The target was a bacterial HTH cro/C1-type domain-containing protein: MSDDVVHNRIAVLRADRRVSRRGLAEALGVHYQTVGYLERGEYAPSLHLALRIARYFDVPVESVFSLEEFPRLT

The starting binder was a nanobody (VHH) of 118 residues: EVQLVESGGGLVQPGGSLTLSCAASGFTSSILIMAWYRQAPGKKRELVAGILSSGGTTYMDSVKGRFTISRDNAKNSVYLQMNSLRAEDTAVYYCAALSRRNLLKPYWGQGTLVTVSS

Co-folded model of the target and the binder:
């Protein structure tokens, strides 16, 4: 169902911080493949993981994950 | 009050150059993404170029090598250097900014008209 798609800005936030998928995975204590799955929308994070990701980037969780599409961009 | 003010638009001949500027004010948190969009009459608004606060850039294919986006984080300003202008570049150009606080909803400027005509 289309309402189950969780959009994200992880790749954008990671690029701004100049952090690799492996570096982010290490900081979060997850496997680097999990970061790839998250970025591609293939894995919906638990609330706990979503909040930890938002804290890592120092942004509100709704700047990282949304049921609405983020603006098409860069 | 958040404000984005574009300037630098005008009439230019094919092959000419223009520099667009956009100054952002009133933001209480850092601006992660600044971008230029454009809209020609009867067409949808399209992304021209974007730039992250860290300096990473992206461009639409038709402007690569001709346009350069840059930003000044201290002034919260973004610039678009447009070289080798073509008639198809004629459009209203809009500045957009996305705060770290909300990456879903851009703030928009009023737009500045660029006309490329002989």
């Amino acid at each position: 169902m289309s309402d189950d798609v969780v959009h994200n800005r992880i790749a954008v936030l990671r690029a701004d911080r100049r952090v690799s998928r492996r570096g982010l995975a290490e900081a979060l204590g997850v496997h680097y493949q999990t970061v790839g799955y998250l970025e591609r929308g293939e894995y919906a994070p638990s609330l706990h993981l979503a909040l930890r990701i938002a804290r890592y980037f120092d942004v509100p969780v709704e700047s990282v994950f949304s049921l609405e599409e983020f603006p098409r961009l860069t | 009050e958040v404000q984005l003010v574009e300037s630098g638009g005008g009439l230019v001949q094919p092959g000419g150059s223009l520099t667009l500027s956009c100054a952002a004010s009133g933001f209480t948190s850092s601006i992660l993404i600044m971008a230029w969009y454009r809209q020609a009459p009867g067409k949808k608004r399209e992304l021209v170029a974007g730039i992250l606060s860290s300096g990473g850039t992206t461009y639409m294919d038709s402007v690569k090598g001709r346009f350069t986006i840059s930003r000044d984080n201290a002034k919260n300003s973004v610039y678009l250097q447009m070289n080798s202008l073509r008639a198809e570049d004629t459009a209203v150009y809009y500045c957009a900014a996305l705060s770290r606080r909300n990456l879903l909803k851009p703030y928009w400027g009023q737009g500045t008209l660029v006309t490329v005509s002989s």

The site combined helical residues of the target, including L13, D16 and S63, with its C-terminal loop, which ran through F70, P71 and L73. In the starting complex, the binder's CDR2 gathered around target D16. CDR3 hydrogen-bonded through its backbone to target S63 and laid side chains against the surrounding surface, while framework residues Y37 and L47 met the end of the target chain.

Residues are numbered sequentially along each chain, not by an antibody scheme. All structures and binding outcomes here came from computation, and none was measured. Each mutant was built on the best design so far, called the template, and compared with it.

## Mutant 1: T58N

The binder bearing T58N was predicted to perform like the template. In CDR2, T58 had only grazed target T74, whereas N58 formed a hydrogen bond to the backbone of target L73. A new hydrogen bond often just replaces one to water, which may explain the lack of gain. T58 was retained.

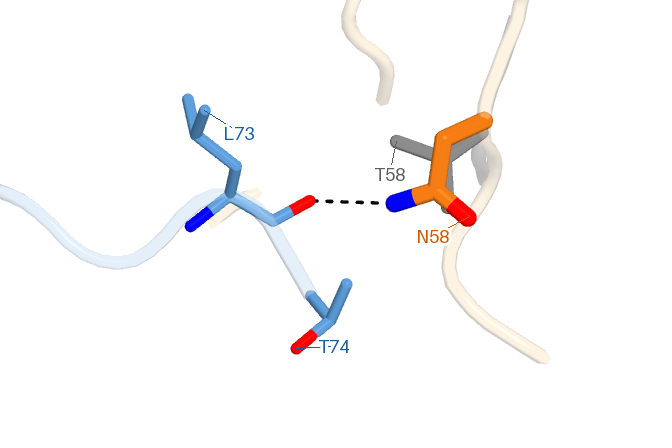
T58N beside target L73 and T74, with the old side chain gray, the new one orange and target residues blue. Dashes in these pictures mark polar contacts in a single prediction; the discussion ignores those that don't recur across predictions.

## Mutant 2: S53Y and R101M

Together, S53Y and R101M were expected to strengthen binding. In CDR2, Y53 kept the backbone hydrogen bond to target D16 but lost the one made by the serine side chain. In CDR3, M101 rested on target P60 and bonded through its backbone to target S63, just as arginine had. These contacts did not explain the gain, and this comparison could not separate the substitutions. Both entered the template.

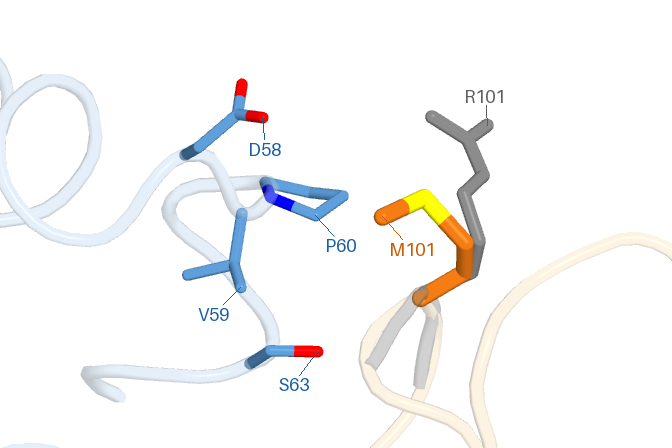
R101M with target D58, V59, P60 and S63.

## Mutant 3: L103Y

When L103Y was assessed, the binder was predicted to fall far below the template. L103 in CDR3 had nestled among target R9, L13, S63 and F70, with its backbone bonded to that serine. The mutant could not be placed reliably on the target. Plausibly the aromatic ring was too bulky for the space that leucine filled, and L103 stayed.

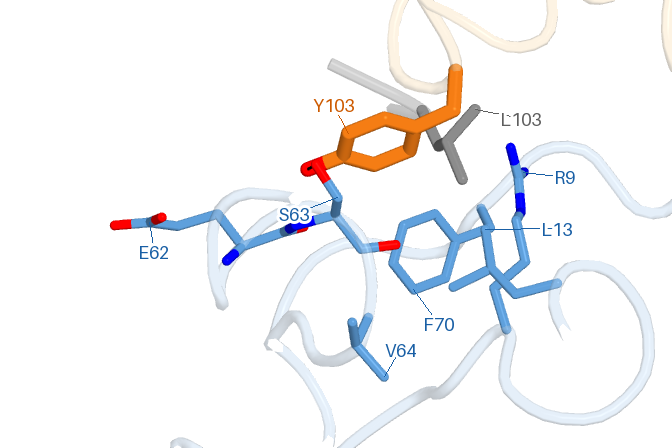
L103Y with target R9, L13, E62, S63, V64 and F70.

## Mutant 4: G55E

For G55E, the computed binding verdict was neutral. Neither glycine nor glutamate at this CDR2 position made a lasting contact with the target. The added carboxylate probably stayed in solvent, where it would neither contribute nor cost much. The template kept G55.

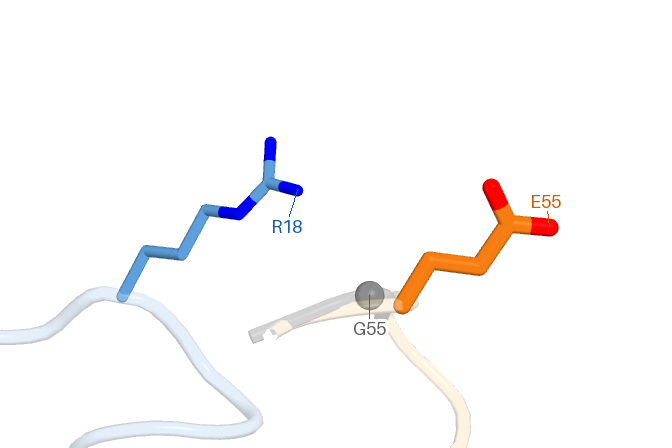
G55E with target R18.

## Mutant 5: L103T

The binder bearing L103T matched the template in predicted binding. T103 no longer reached target L13, but still lay against target R9, S63 and F70. Its backbone now bonded to target R9, and its hydroxyl to the backbone of target S63. Elsewhere, binder L32, I33 and A35 gained contacts with target L13, T74 and L73, respectively. These additions may have compensated for the smaller side chain. The substitution was not carried forward.

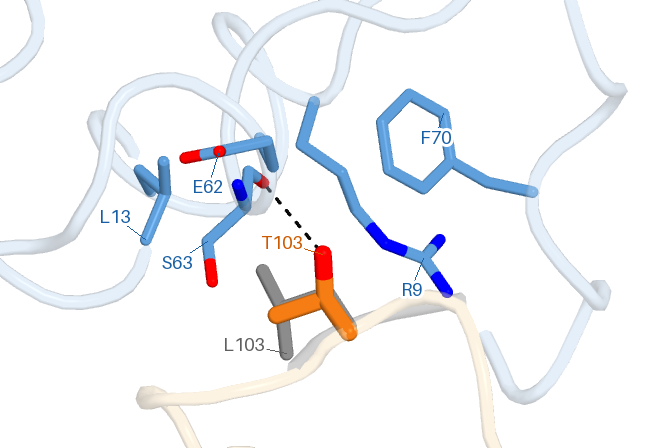
L103T with target R9, L13, E62, S63 and F70.

## Mutant 6: P106I

The prediction was that P106I strengthened binding. Both residues at this CDR3 position leaned on target P71, but their neighbors changed partners. Binder Y37 moved its hydrogen bond from the backbone of target R72 to that of L73, binder L98 shifted from target P71 to L73, and binder L104 lost touch with target E68. Isoleucine may have preserved a nonpolar contact while lifting proline's backbone constraint, letting the target's tail settle better. I106 joined the template.

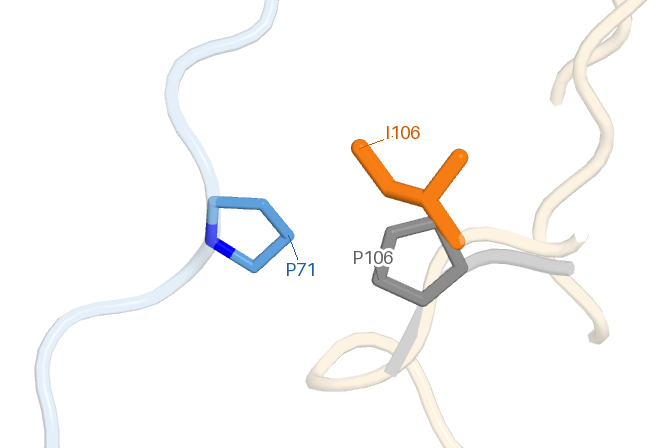
P106I with target P71.

## Mutant 7: R100L

On assessment, R100L left the binder far behind the template in modelled binding. R100 in CDR3 had hydrogen-bonded to the backbone of target F57, lain against target V59 and bonded through its own backbone to target S63. No dependable complex emerged with leucine. Although arginine sat near the like charge of target R17, its reach and hydrogen-bonding tip apparently outweighed any repulsion. R100 was kept.

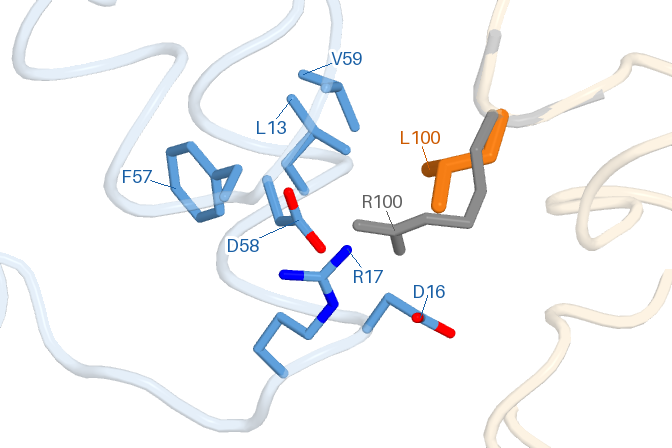
R100L with target L13, D16, R17, F57, D58 and V59.

## Mutant 8: L104R

For L104R, the predicted effect on binding was neutral. L104 in CDR3 had contacted target S66 and F70. Arginine kept the contact with target F70 and exchanged target S66 for E62, to whose backbone it also hydrogen-bonded. Its long aliphatic stem could probably stand in for leucine, making this an even trade. The template was unchanged.

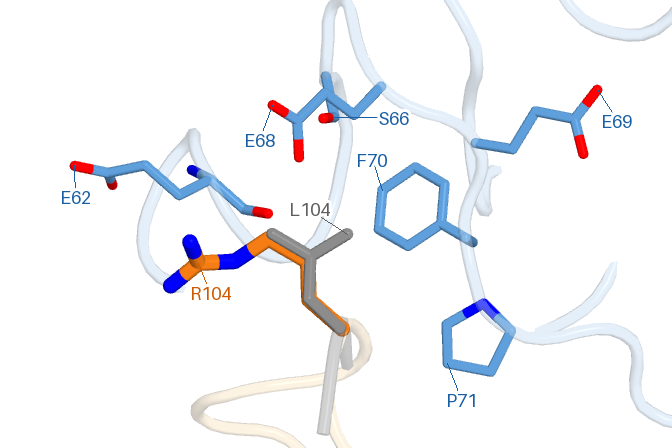
L104R with target E62, S66, E68, E69, F70 and P71.

## Mutant 9: L32K and S54N

The binder bearing L32K and S54N was predicted to underperform the template by a wide margin. L32 in CDR1 had rested against target D16, while S54 in CDR2 had hydrogen-bonded to both the side chain and backbone of that aspartate, and to target R18. The mutant's position on the target was uncertain. Asparagine may have disrupted this compact network, or lysine may have been costly to bury, but neither was tested alone. Both were dropped.

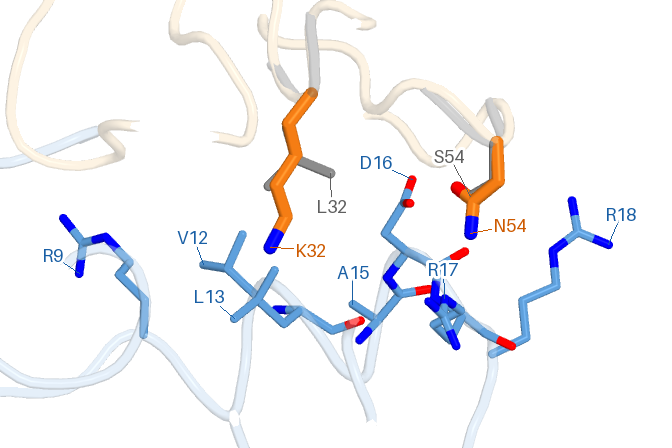
S54N and L32K laid onto the template's pose, with target R9, V12, L13, A15, D16, R17 and R18.

## Mutant 10: L103A

L103A was expected to weaken binding greatly. Alanine still touched target R9, S63 and F70, but not L13. Binder positions 100, 102 and 103 all lost their backbone hydrogen bonds to target S63, and binder I33 left target V12. New contacts from binder R100 to target R9 and from binder M101 to target V59 did not make up the difference.

Read alongside tyrosine and threonine, alanine suggested that position 103 needed a medium-sized, perhaps branched, side chain to hold CDR3 in register. L103 remained.

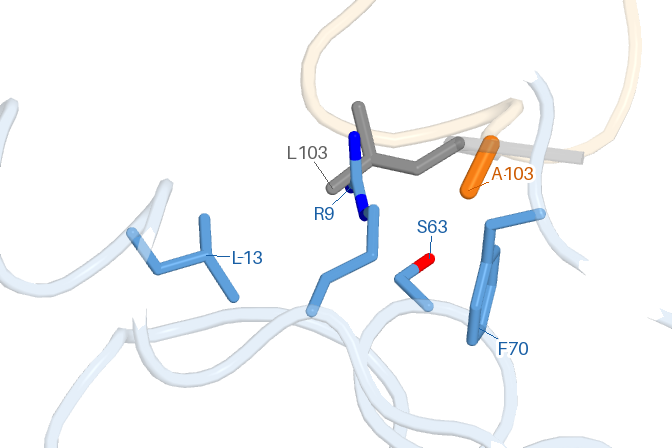
L103A with target R9, L13, S63 and F70.

## Mutant 11: I106E

Assessed with I106E, the binder was predicted to underperform the template. Glutamate still lay against target P71, but binder Y37 returned to the backbone of target R72, and binder L98 again touched target P71. This undid part of the rearrangement seen with isoleucine, and a charged group was probably a poor partner for the nonpolar proline ring. I106 was retained.

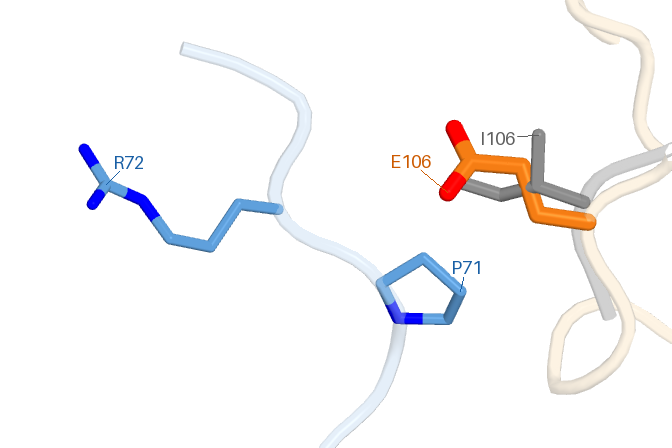
I106E with target P71 and R72.

## Mutant 12: S54K and L103Q

For S54K with L103Q, the computed verdict was strongly unfavorable. The pair removed the serine that engaged target D16 and R18, along with the leucine seated against target L13 and F70. No trustworthy arrangement was obtained, so new contacts could not be read. A long lysine in a tight polar network or an amide in a largely nonpolar recess could each have done harm. Neither was adopted.

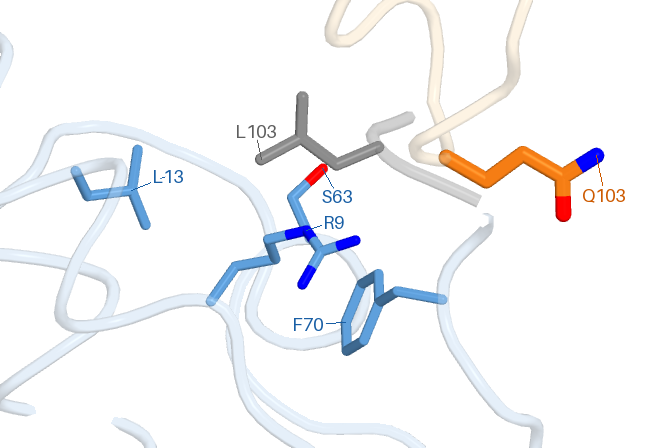
L103Q laid onto the template's pose, with target R9, L13, S63 and F70.

## Mutant 13: M101R

The binder bearing M101R was computed to perform about as well as the template. Restoring the original arginine lost the contact with target P60 but preserved the backbone hydrogen bond to target S63. This reversion suggested that S53Y had supplied most of the gain in mutant 2, although the background now also included I106. M101 stayed.

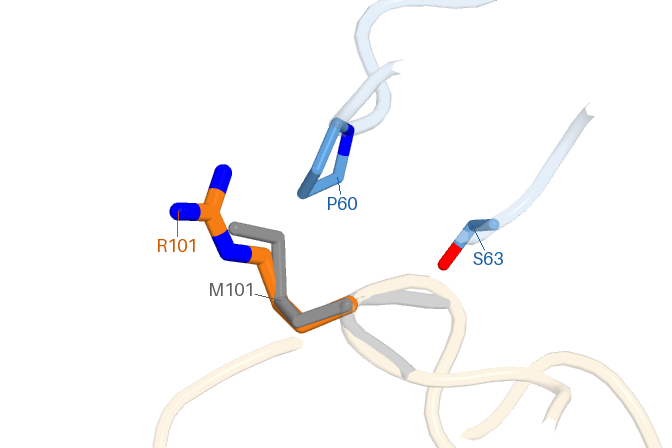
M101R with target P60 and S63.

## Mutant 14: G50Y

The expectation was that G50Y strengthened binding. G50 in CDR2 had made no stable contact, whereas tyrosine reached target L73, already bordered by binder I33, L47 and L98. The ring probably filled an empty space and buried more of that target leucine. Y50 became part of the template.

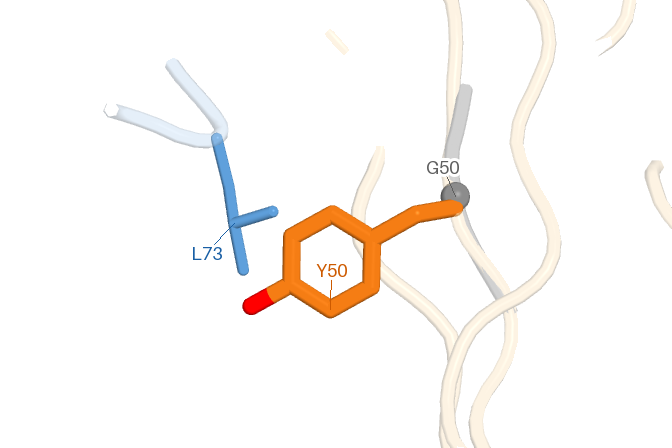
G50Y with target L73.

## Mutant 15: M101R

Reassessed with Y50 present, M101R gave a binder predicted to perform like the template. Again the contact with target P60 disappeared and the backbone bond to target S63 survived. Position 101 therefore seemed to act mainly through its backbone, at least with these long side chains. Methionine was kept.

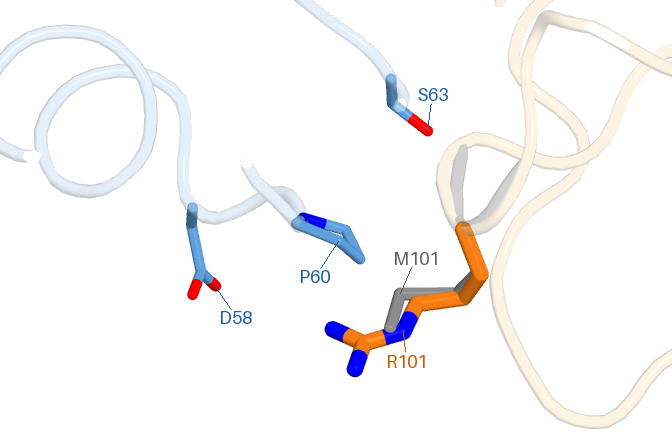
M101R with target D58, P60 and S63.

## Mutant 16: L52T and G55D

For L52T with G55D, the modelled binding verdict was very unfavorable. L52 in CDR2 had covered target A15 and D16. Threonine kept touching the aspartate and gained a hydrogen bond to it, but lost the alanine. D55, like glycine before it, only brushed target R18. Lost nonpolar contact or strain from replacing a loop glycine might have been responsible. The earlier tolerance of G55E pointed toward L52T without isolating it. Both substitutions were discarded.

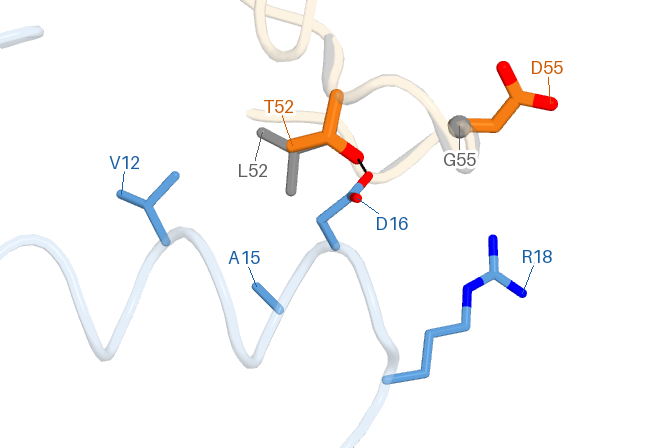
L52T and G55D with target V12, A15, D16 and R18.

## Mutant 17: Y50E and L103Y

The binder bearing Y50E and L103Y was predicted to do far worse than the template. Y50 had lain against target L73, and L103 among target R9, L13, S63 and F70, but the mutant yielded no convincing bound structure. Because L103Y alone had already caused a large drop, the effect of glutamate at position 50 could not be judged. The template stood.

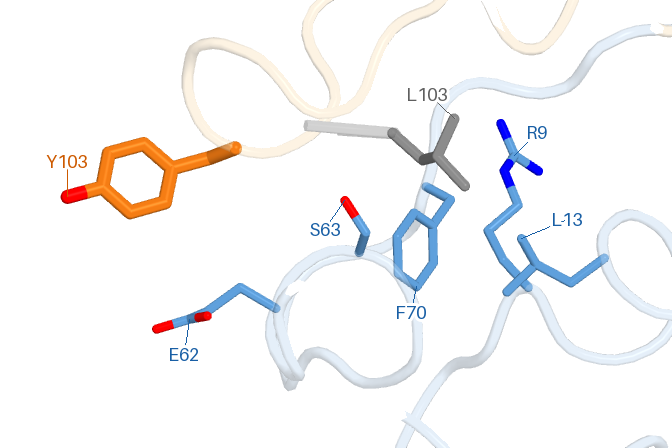
L103Y laid onto the template's pose, with target R9, L13, E62, S63 and F70.

## The final design and its lessons

The best design overall was mutant 14, which carried G50Y, S53Y, R101M and P106I. Its predicted binding was far better than that of the starting nanobody, and its interface was modelled with confidence.

Its sequence was: EVQLVESGGGLVQPGGSLTLSCAASGFTSSILIMAWYRQAPGKKRELVAYILYSGGTTYMDSVKGRFTISRDNAKNSVYLQMNSLRAEDTAVYYCAALSRMNLLKIYWGQGTLVTVSS

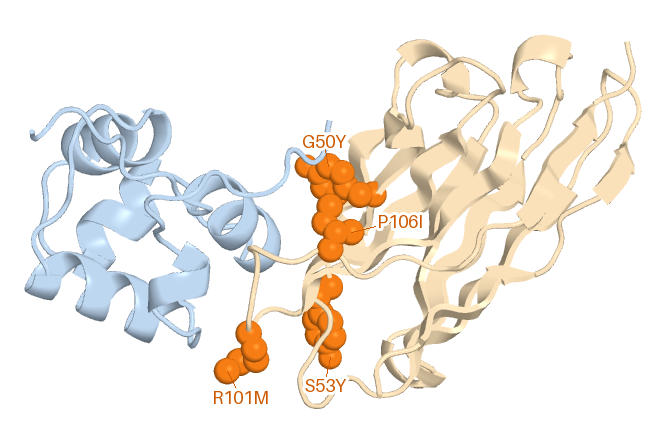
The whole final complex, with the target pale blue, the binder pale orange and the side chains that differ from the start as orange spheres.

Around target S63, the predictions favored a CDR3 whose backbone stayed hydrogen-bonded along binder positions 100 to 103. They preferred arginine to leucine at 100, and in the final complex that arginine also formed a salt bridge with target D58. Position 103 called for a medium-sized, branched residue, either leucine or threonine. Positions 101 and 104 were more permissive, each accepting arginine as well as a nonpolar side chain.

Along the target's tail, the predictions favored nonpolar contact, with binder Y50 against target L73 and binder I106 against target P71. Around target D16, they favored tyrosine at binder position 53, for reasons the contacts left unclear. They also supported keeping the nonpolar L32 and L52 and the small, hydrogen-bonding S54, although these binder residues were changed only in double mutants.

The changes to avoid, according to the predictions, were a very small or bulky aromatic side chain at binder position 103, loss of the long polar side chain at 100, and a negative charge at 106. Polar substitutions at the margins, such as N58 or E55 in the binder, brought no predicted benefit.